Side-chain chemistry at a helical site on an ArsR family regulator

A surface that mixes oily and charged groups asks two things of a binder: to shield the nonpolar side chains from water, and to leave the charges either solvated or paired. The site considered here, on an ArsR family transcriptional regulator from Halopelagius, is such a surface, with phenylalanine, valine and leucine lying among acidic residues and arginines. All structures and outcomes are computational predictions, with no laboratory measurement behind them.

The target sequence is: MNSGSSQPVDERFTAFADASRRTILSTLCERSSGDGAPAVSIETLTTELASDGGRDDPDGRADGGRVPGGRSPSADAKVELVHVHLPALERAGLAERDDGRVRLVEDPAVVERGLELAETFR

The starting minibinder, of 69 residues, is: SNKDKVKKALKAAKEFIKENFKGNEKADEVADEVVEDIEEALKDIDDISSDMLKEILQQLIKRVAKKVK

Folding the sequences together gives this model.
């Protein structure tokens, strides 16, 4: 009976198939390259997703001072991160969140193998 | 070349399986068998799209996961 807690490996493969989730996992791996597995704030992950072009919507001028009619790209990235991507990573057993921060719950080496695999088909 | 891309992808998939089924010799054995079957089936095919390759890799991983249960 003792195997109900592990996620199937094929469901993990699916988690790696999304570009935004790959950015999140890569950021977590970079930040955990010291001792332990330090948690990364949702704010930092949001910035990485917004700058990495998940949904980049520049108006063509940085000096305009106004974003007409719109939510910032970082606000959109935060909504997707919190409501779509983090739940998917948690279901896959790759990450967890605690008090506004996110950490890997899997060995970074395992995560790097999944990122390398995803590079072969992107 | 497409042959190199497929070989690289299959090698990466075996490493992914090895890391995710840590210590399971059956998973490694099944992965080797399925990879051999895939390589034989693909040797006559010159064009494999990224979508097709993704599906092939997913089926490899599903087959290994099923047999290791």
């Amino acid at each position: 009976m003792n195997s109900g807690s592990s996620q199937p490996v094929d469901e993990r493969f699916t988690a790696f198939a999304d570009a935004s989730r790959r950015t999140i996992l890569s950021t977590l791996c970079e930040r955990s390259s010291g001792d332990g597995a330090p948690a990364v704030s949702i704010e930092t992950l949001t910035t990485e997703l917004a700058s990495d072009g998940g949904r980049d919507d520049p108006d063509g001028r940085a000096d305009g001072g106004r974003v007409p009619g719109g939510r910032s790209p970082s606000a959109d990235a935060k909504v997707e991160l919190v409501h779509v991507h983090l739940p998917a990573l948690e279901r896959a057993g790759l990450a967890e969140r605690d008090d506004g921060r996110v950490r890997l719950v899997e060995d970074p080496a395992v995560v790097e193998r999944g990122l390398e695999l995803a590079e072969t088909f992107r | 070349s497409n042959k190199d891309k497929v070989k690289k992808a299959l090698k990466a998939a075996k490493e992914f399986i090895k890391e995710n089924f840590k210590g399971n010799e059956k998973a490694d054995e099944v992965a080797d068998e399925v990879v051999e079957d895939i390589e034989e089936a693909l040797k006559d095919i010159d064009d494999i799209s990224s979508d097709m390759l993704k599906e092939i890799l997913q089926q490899l991983i599903k087959r290994v996961a099923k047999k290791v249960k």

The binder meets the target with its first and third helices. Each round introduces mutations into the template, meaning the best design so far, and is judged against it.

Round 1 mutates lysine 54 to methionine, and binding is predicted to get worse. In the third helix, Lys54 rests against the target's Phe13 and Phe121, whereas the variant cannot be placed on the target with confidence. Methionine is similarly long and flexible, so the loss of the charged tip may be what matters. The starting design remains the template.

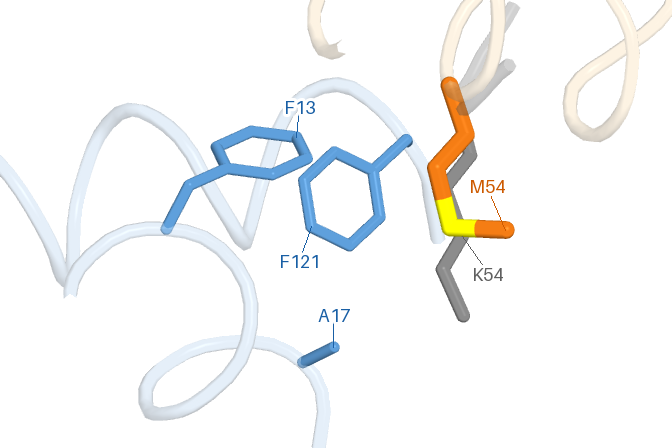
Lysine 54 to methionine beside the target's Phe13, Ala17 and Phe121, with the old side chain in gray, the new one in orange and target residues in blue. Here and below, any dashes link polar atoms that lie close in one sampled model; the text follows the consensus of the predictions, so the two can differ.

For lysine 5 to valine, lysine 8 to serine and glutamate 19 to aspartate, in round 2, the model expects binding to fall. Both first-helix lysines only graze the target's Thr120; Val5 does likewise, and Ser8 has no lasting contact. Asp19 keeps the packing against the target's Val110 and Arg113 and adds a salt bridge to that arginine. The contacts do not explain the decline, and the set is discarded.

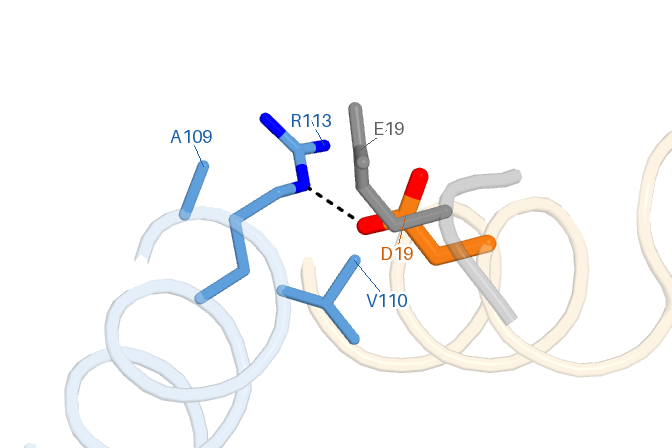
Glutamate 19 to aspartate, with the target's Ala109, Val110 and Arg113.

Round 3 places alanine 12 to glutamate, glutamate 15 to aspartate and lysine 62 to isoleucine in the template, shifting predicted binding sharply for the worse. Originally Ala12 touches the target's Leu117, Glu15 pairs with its Arg113, and Lys62 lies against its Asp10. No reliable complex emerges for the variant. A carboxylate pressed against leucine is one plausible cost, though the mutations cannot be separated, and none is kept.

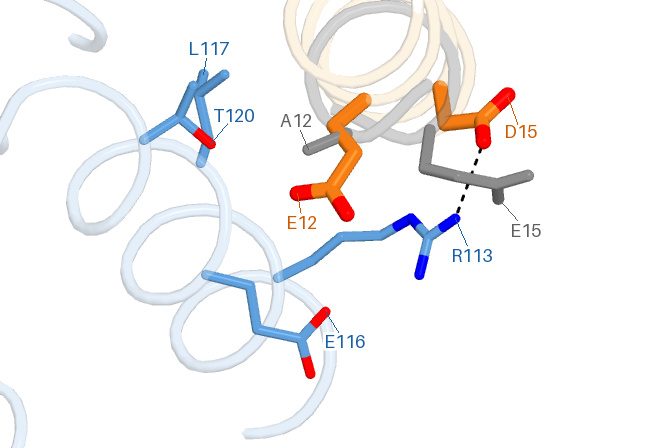
Alanine 12 to glutamate and glutamate 15 to aspartate, with the target's Arg113, Glu116, Leu117 and Thr120.

When it comes to glutamate 15 to proline, in round 4, predicted binding gets worse. The salt bridge to the target's Arg113 becomes simple packing, the binder's Glu19 comes near the like-charged Asp107 of the target, and Lys54 loses the target's Phe13. Proline lacks the amide hydrogen needed within a helix, so it may disturb the first helix as a whole. Glutamate is retained.

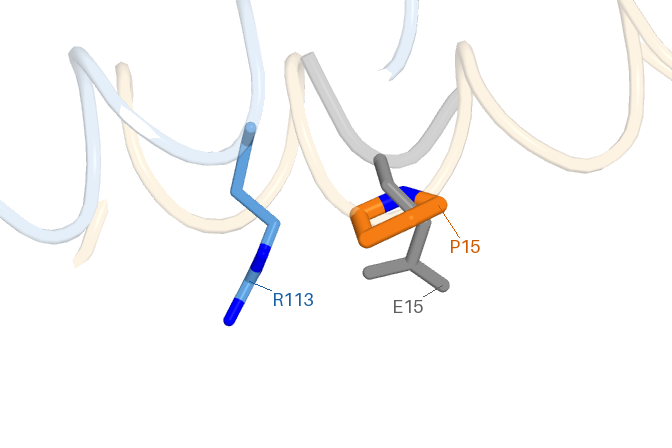
Glutamate 15 to proline, with the target's Arg113.

For alanine 9 to leucine, in round 5, the model expects binding to fall steeply. The methyl group of Ala9 sits against the target's Thr120, and with leucine there the binding arrangement becomes uncertain. The first helix probably passes too close to the target to admit a larger group, and alanine stays.

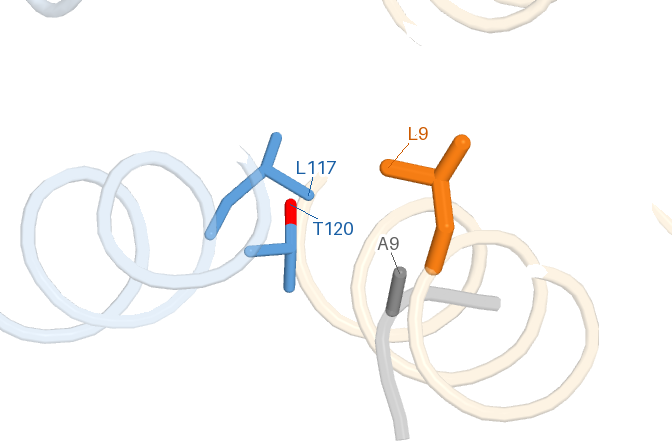
Alanine 9 to leucine, with the target's Leu117 and Thr120.

Round 6 combines alanine 13 to isoleucine, asparagine 20 to glutamine and phenylalanine 21 to methionine, which shift predicted binding unfavorably. In the template, Ala13 brushes the target's Leu117, Asn20 and Phe21 both cover its Val9, and Asn20 hydrogen-bonds to its Arg12. The variant has no dependable placement. Added bulk, a longer amide or the missing ring could each be responsible, and all are dropped.

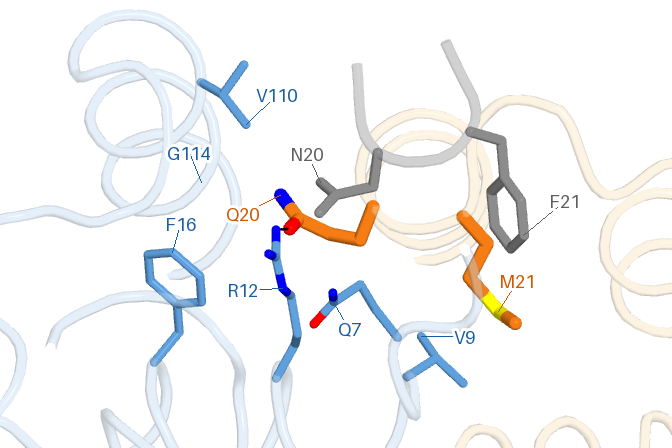
Asparagine 20 to glutamine and phenylalanine 21 to methionine, with target residues including Val9, Arg12 and Phe16.

With lysine 11 to leucine, serine 50 to asparagine and isoleucine 61 to valine, in round 7, predicted binding gets better. Position 11 has no lasting target contact in either form, and Val61 meets the target's Val9, Asp10 and Phe13 just as isoleucine does. Whereas Ser50 scarcely reaches the target, Asn50 lies against its Phe121 and hydrogen-bonds to the backbone of its Arg122, although the binder's Phe16 loses the target's Arg113. The longer reach of the amide is an attractive explanation, but it is not tested alone. All three mutations enter the template.

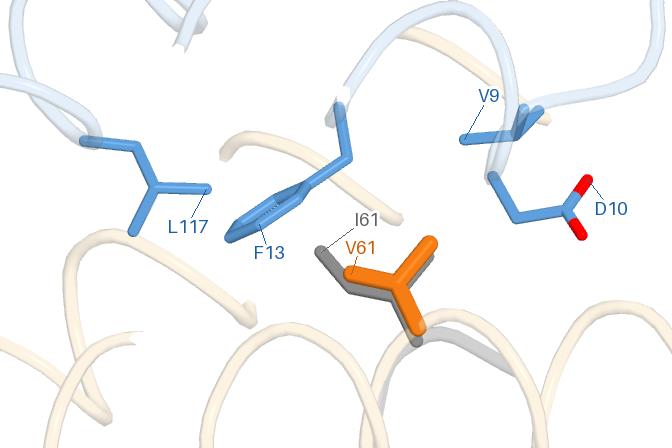
Isoleucine 61 to valine, with the target's Val9, Asp10, Phe13 and Leu117.

For alanine 12 to tyrosine, in round 8, the model expects a large fall in binding. Ala12 fits against the target's Leu117, while the tyrosine variant yields no trustworthy complex. A phenolic ring is presumably hard to accommodate in this template where a methyl group suffices, and the mutation is rejected.

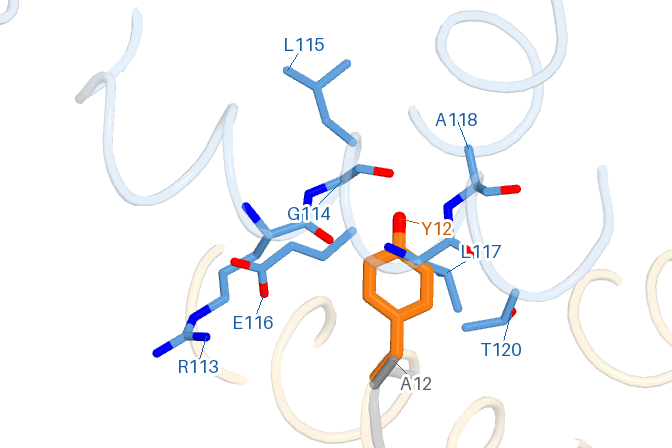
Alanine 12 to tyrosine, with the variant laid onto the earlier design's pose, beside target residues including Arg113, Glu116, Leu117 and Thr120.

Round 9 brings leucine 53 to arginine, lysine 54 to methionine and lysine 62 to arginine into the third helix, and predicted binding moves downward. Arg53 trades packing on the target's Phe121 for hydrogen bonds to the backbone of Thr120 and Phe121. Met54 keeps the target's Phe121 but exchanges its Phe13 for Ala17, and Arg62 adds a salt bridge to its Asp10. Meanwhile the binder's Asn50 loses both its packing and its hydrogen bond. The new polar contacts apparently fail to repay the disruption around the target's Phe121, and the template stands.

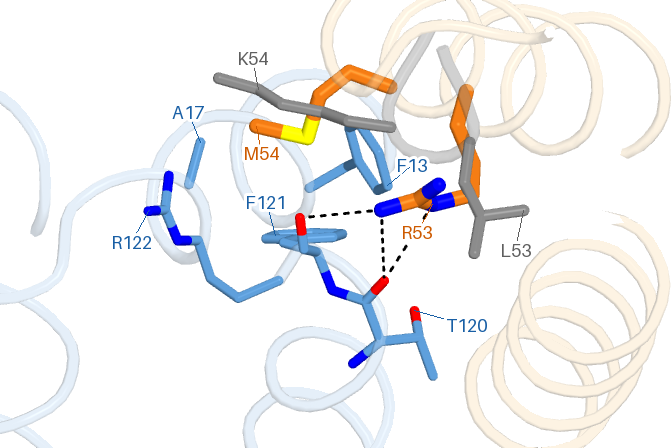
Lysine 54 to methionine and leucine 53 to arginine, with the target's Phe13, Ala17, Thr120, Phe121 and Arg122.

As for lysine 54 to leucine, in round 10, predicted binding gets much worse. The lysine contacts with the target's Phe13 and Phe121 give way to an uncertain placement of the whole binder. As with methionine, a wholly nonpolar side chain seems a poor substitute for one that can lay its carbon chain on aromatic rings while keeping a charged end in water. Lysine stays.

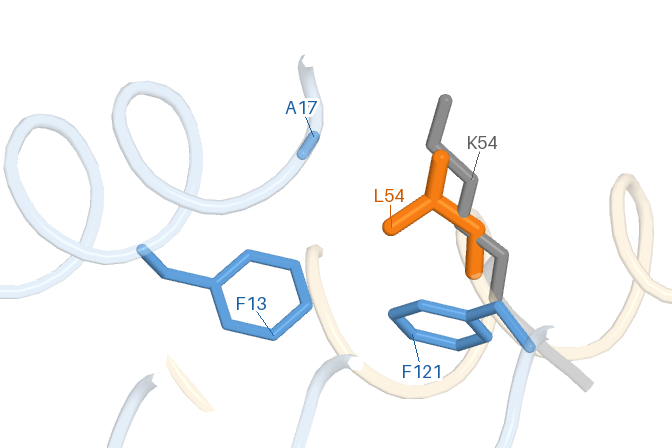
Lysine 54 to leucine, with the target's Phe13, Ala17 and Phe121.

For alanine 12 to isoleucine, glutamate 19 to lysine and leucine 53 to alanine, in round 11, the model expects binding to drop severely. The original residues touch the target's Leu117, its Val110 and Arg113, and its Phe121, respectively, and the variant is not convincingly docked. Crowding at position 12, a positive charge beside arginine and reduced cover for phenylalanine are all possible causes. None of the mutations is kept.

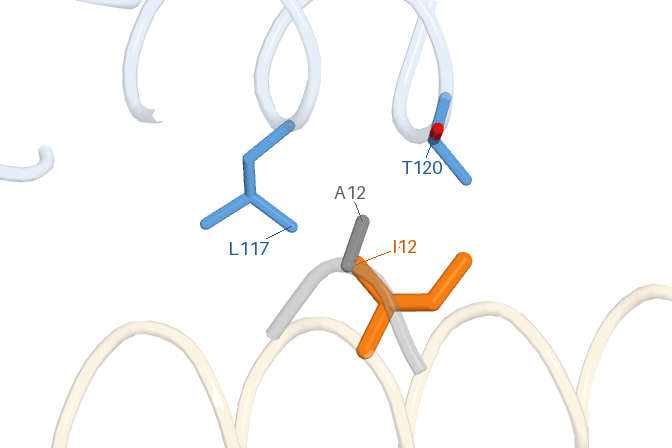
Alanine 12 to isoleucine, with the target's Leu117 and Thr120.

Leucine 53 to tryptophan, placed in the template in round 12, shifts predicted binding very unfavorably. Leu53 nestles against the target's Phe121, but with tryptophan no well-defined complex is found. Two rings might be expected to stack, yet the rigid indole probably does not fit the space that leucine fills. Leucine is retained.

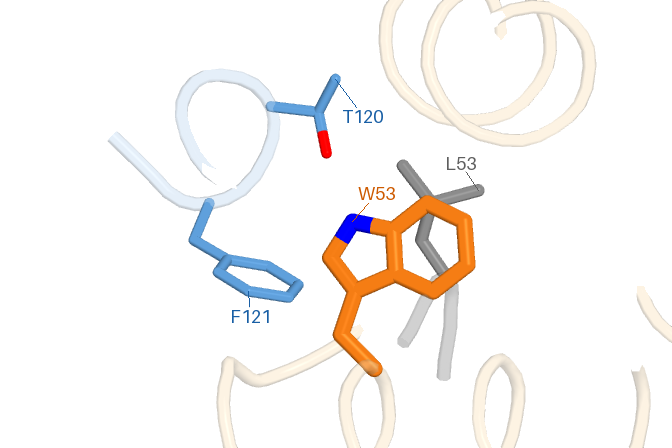
Leucine 53 to tryptophan, with the target's Thr120 and Phe121.

Turning to phenylalanine 21 to tyrosine, lysine 22 to glutamine and leucine 53 to phenylalanine, in round 13, predicted binding gets far worse. In the template, Phe21 covers the target's Val9, the loop residue Lys22 pairs with its Glu106, and Leu53 meets its Phe121. The variant's position is unresolved. A second ring at position 53 echoes the previous round, but the added hydroxyl or the lost charge may also count, and the set is abandoned.

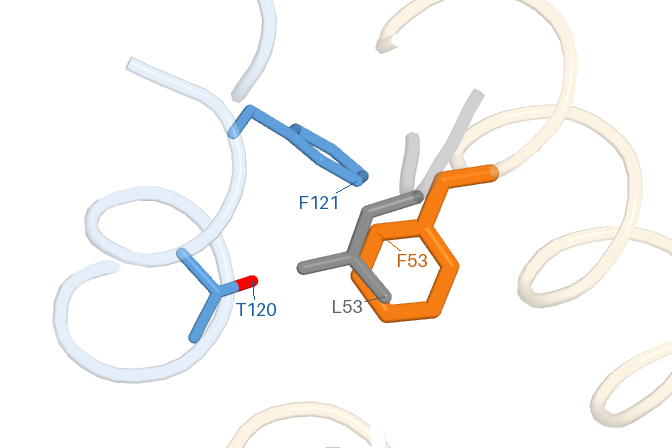
Leucine 53 to phenylalanine, with the target's Thr120 and Phe121.

For glutamate 15 to serine, in round 14, the model expects binding to rise. In this template Glu15 only skims the target's Arg113, as does serine, so there is no salt bridge to forfeit. The binder's Phe16 regains Arg113, and its Glu19 reaches the target's Ala109 while nearing the like-charged Asp107; Val61 loses the target's Asp10. A small residue that, unlike proline, keeps its backbone hydrogen bond may let the helix settle better, though the contacts are not decisive. Ser15 joins the template.

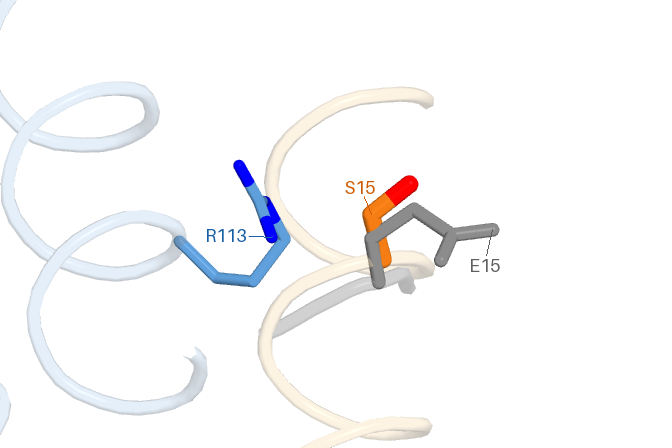
Glutamate 15 to serine, with the target's Arg113.

Round 15 introduces glutamate 19 to alanine, isoleucine 38 to alanine and methionine 52 to glutamine, which shift predicted binding favorably. Ala19 gives up the target's Ala109 but still meets Val110 and Arg113, and no longer holds a negative charge near Asp107. The binder's Phe16 gains the target's Arg12 and Phe13, and its Lys22 pairs with the target's Glu106. Positions 38 and 52 have no persistent target contact before or after. Relief of repulsion is a reasonable inference, though not an isolated one, and all three mutations are carried forward.

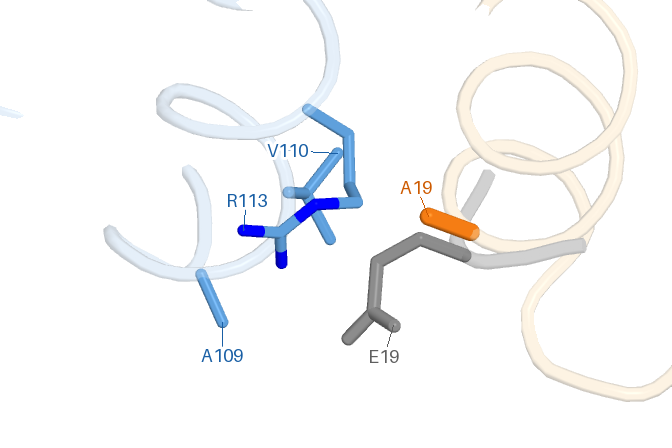
Glutamate 19 to alanine, with the target's Ala109, Val110 and Arg113.

When it comes to alanine 12 to tyrosine, isoleucine 17 to leucine and lysine 54 to phenylalanine, in round 16, predicted binding gets worse. Here Tyr12 does find a place, touching the target's Glu116 and Thr120 as well as Leu117. Leu17 reaches the target's Val9, which isoleucine does not steadily touch, and Phe54 adds its Ala17 to Phe13 and Phe121. The wider contact does not explain the decline, although positions 12 and 54 have both responded poorly to substitution before. The template is unchanged.

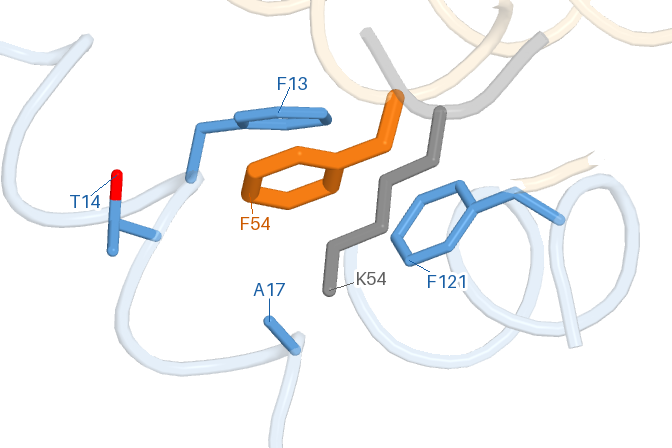
Lysine 54 to phenylalanine, with the target's Phe13, Thr14, Ala17 and Phe121.

The best design is therefore that of round 15, carrying Leu11, Ser15, Ala19, Ala38, Asn50, Gln52 and Val61. It is predicted to bind far better than the starting design, with a confidently modelled interface.

Its sequence is: SNKDKVKKALLAAKSFIKANFKGNEKADEVADEVVEDAEEALKDIDDISNDQLKEILQQLVKRVAKKVK

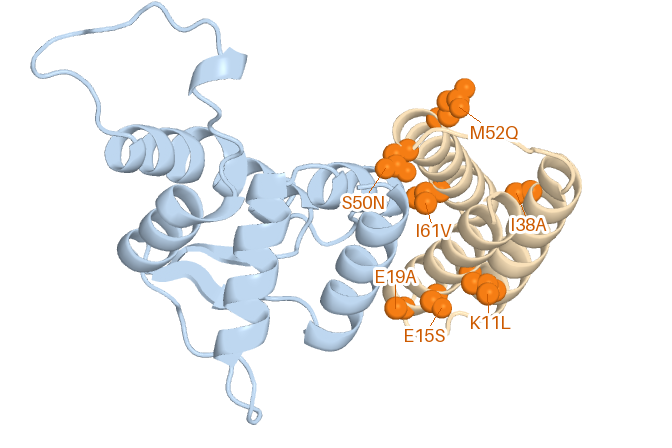
The whole final complex, with the target in pale blue, the binder in pale orange and side chains that differ from the start as orange spheres.

The predictions favor a binder that fits the target's nonpolar patch closely without added bulk. On the first helix, this means alanines at positions 9, 12 and 13, facing the target's Thr120 and Leu117, and small, uncharged residues at 15 and 19 near its Arg113. The binder's Phe16, never varied, has the broadest reach, spanning the target's Val9, Phe13, Phe16 and Leu117. The binder's Asn20 and Phe21 cover the target's Val9, while Asn20 and Lys22 supply polar links to its Arg12 and Glu106.

On the third helix, the favored residues are asparagine at 50, leucine at 53 and lysine at 54 around the target's Phe121, with Lys54, Leu57, Gln58 and Val61 enclosing its Phe13. The predictions discourage larger side chains at 9 and 12, proline at 15, aromatic rings at 53, nonpolar replacements for Lys54 and, more tentatively, an acid near the target's Asp107. Extra contacts or salt bridges do not by themselves ensure better predicted binding at this site.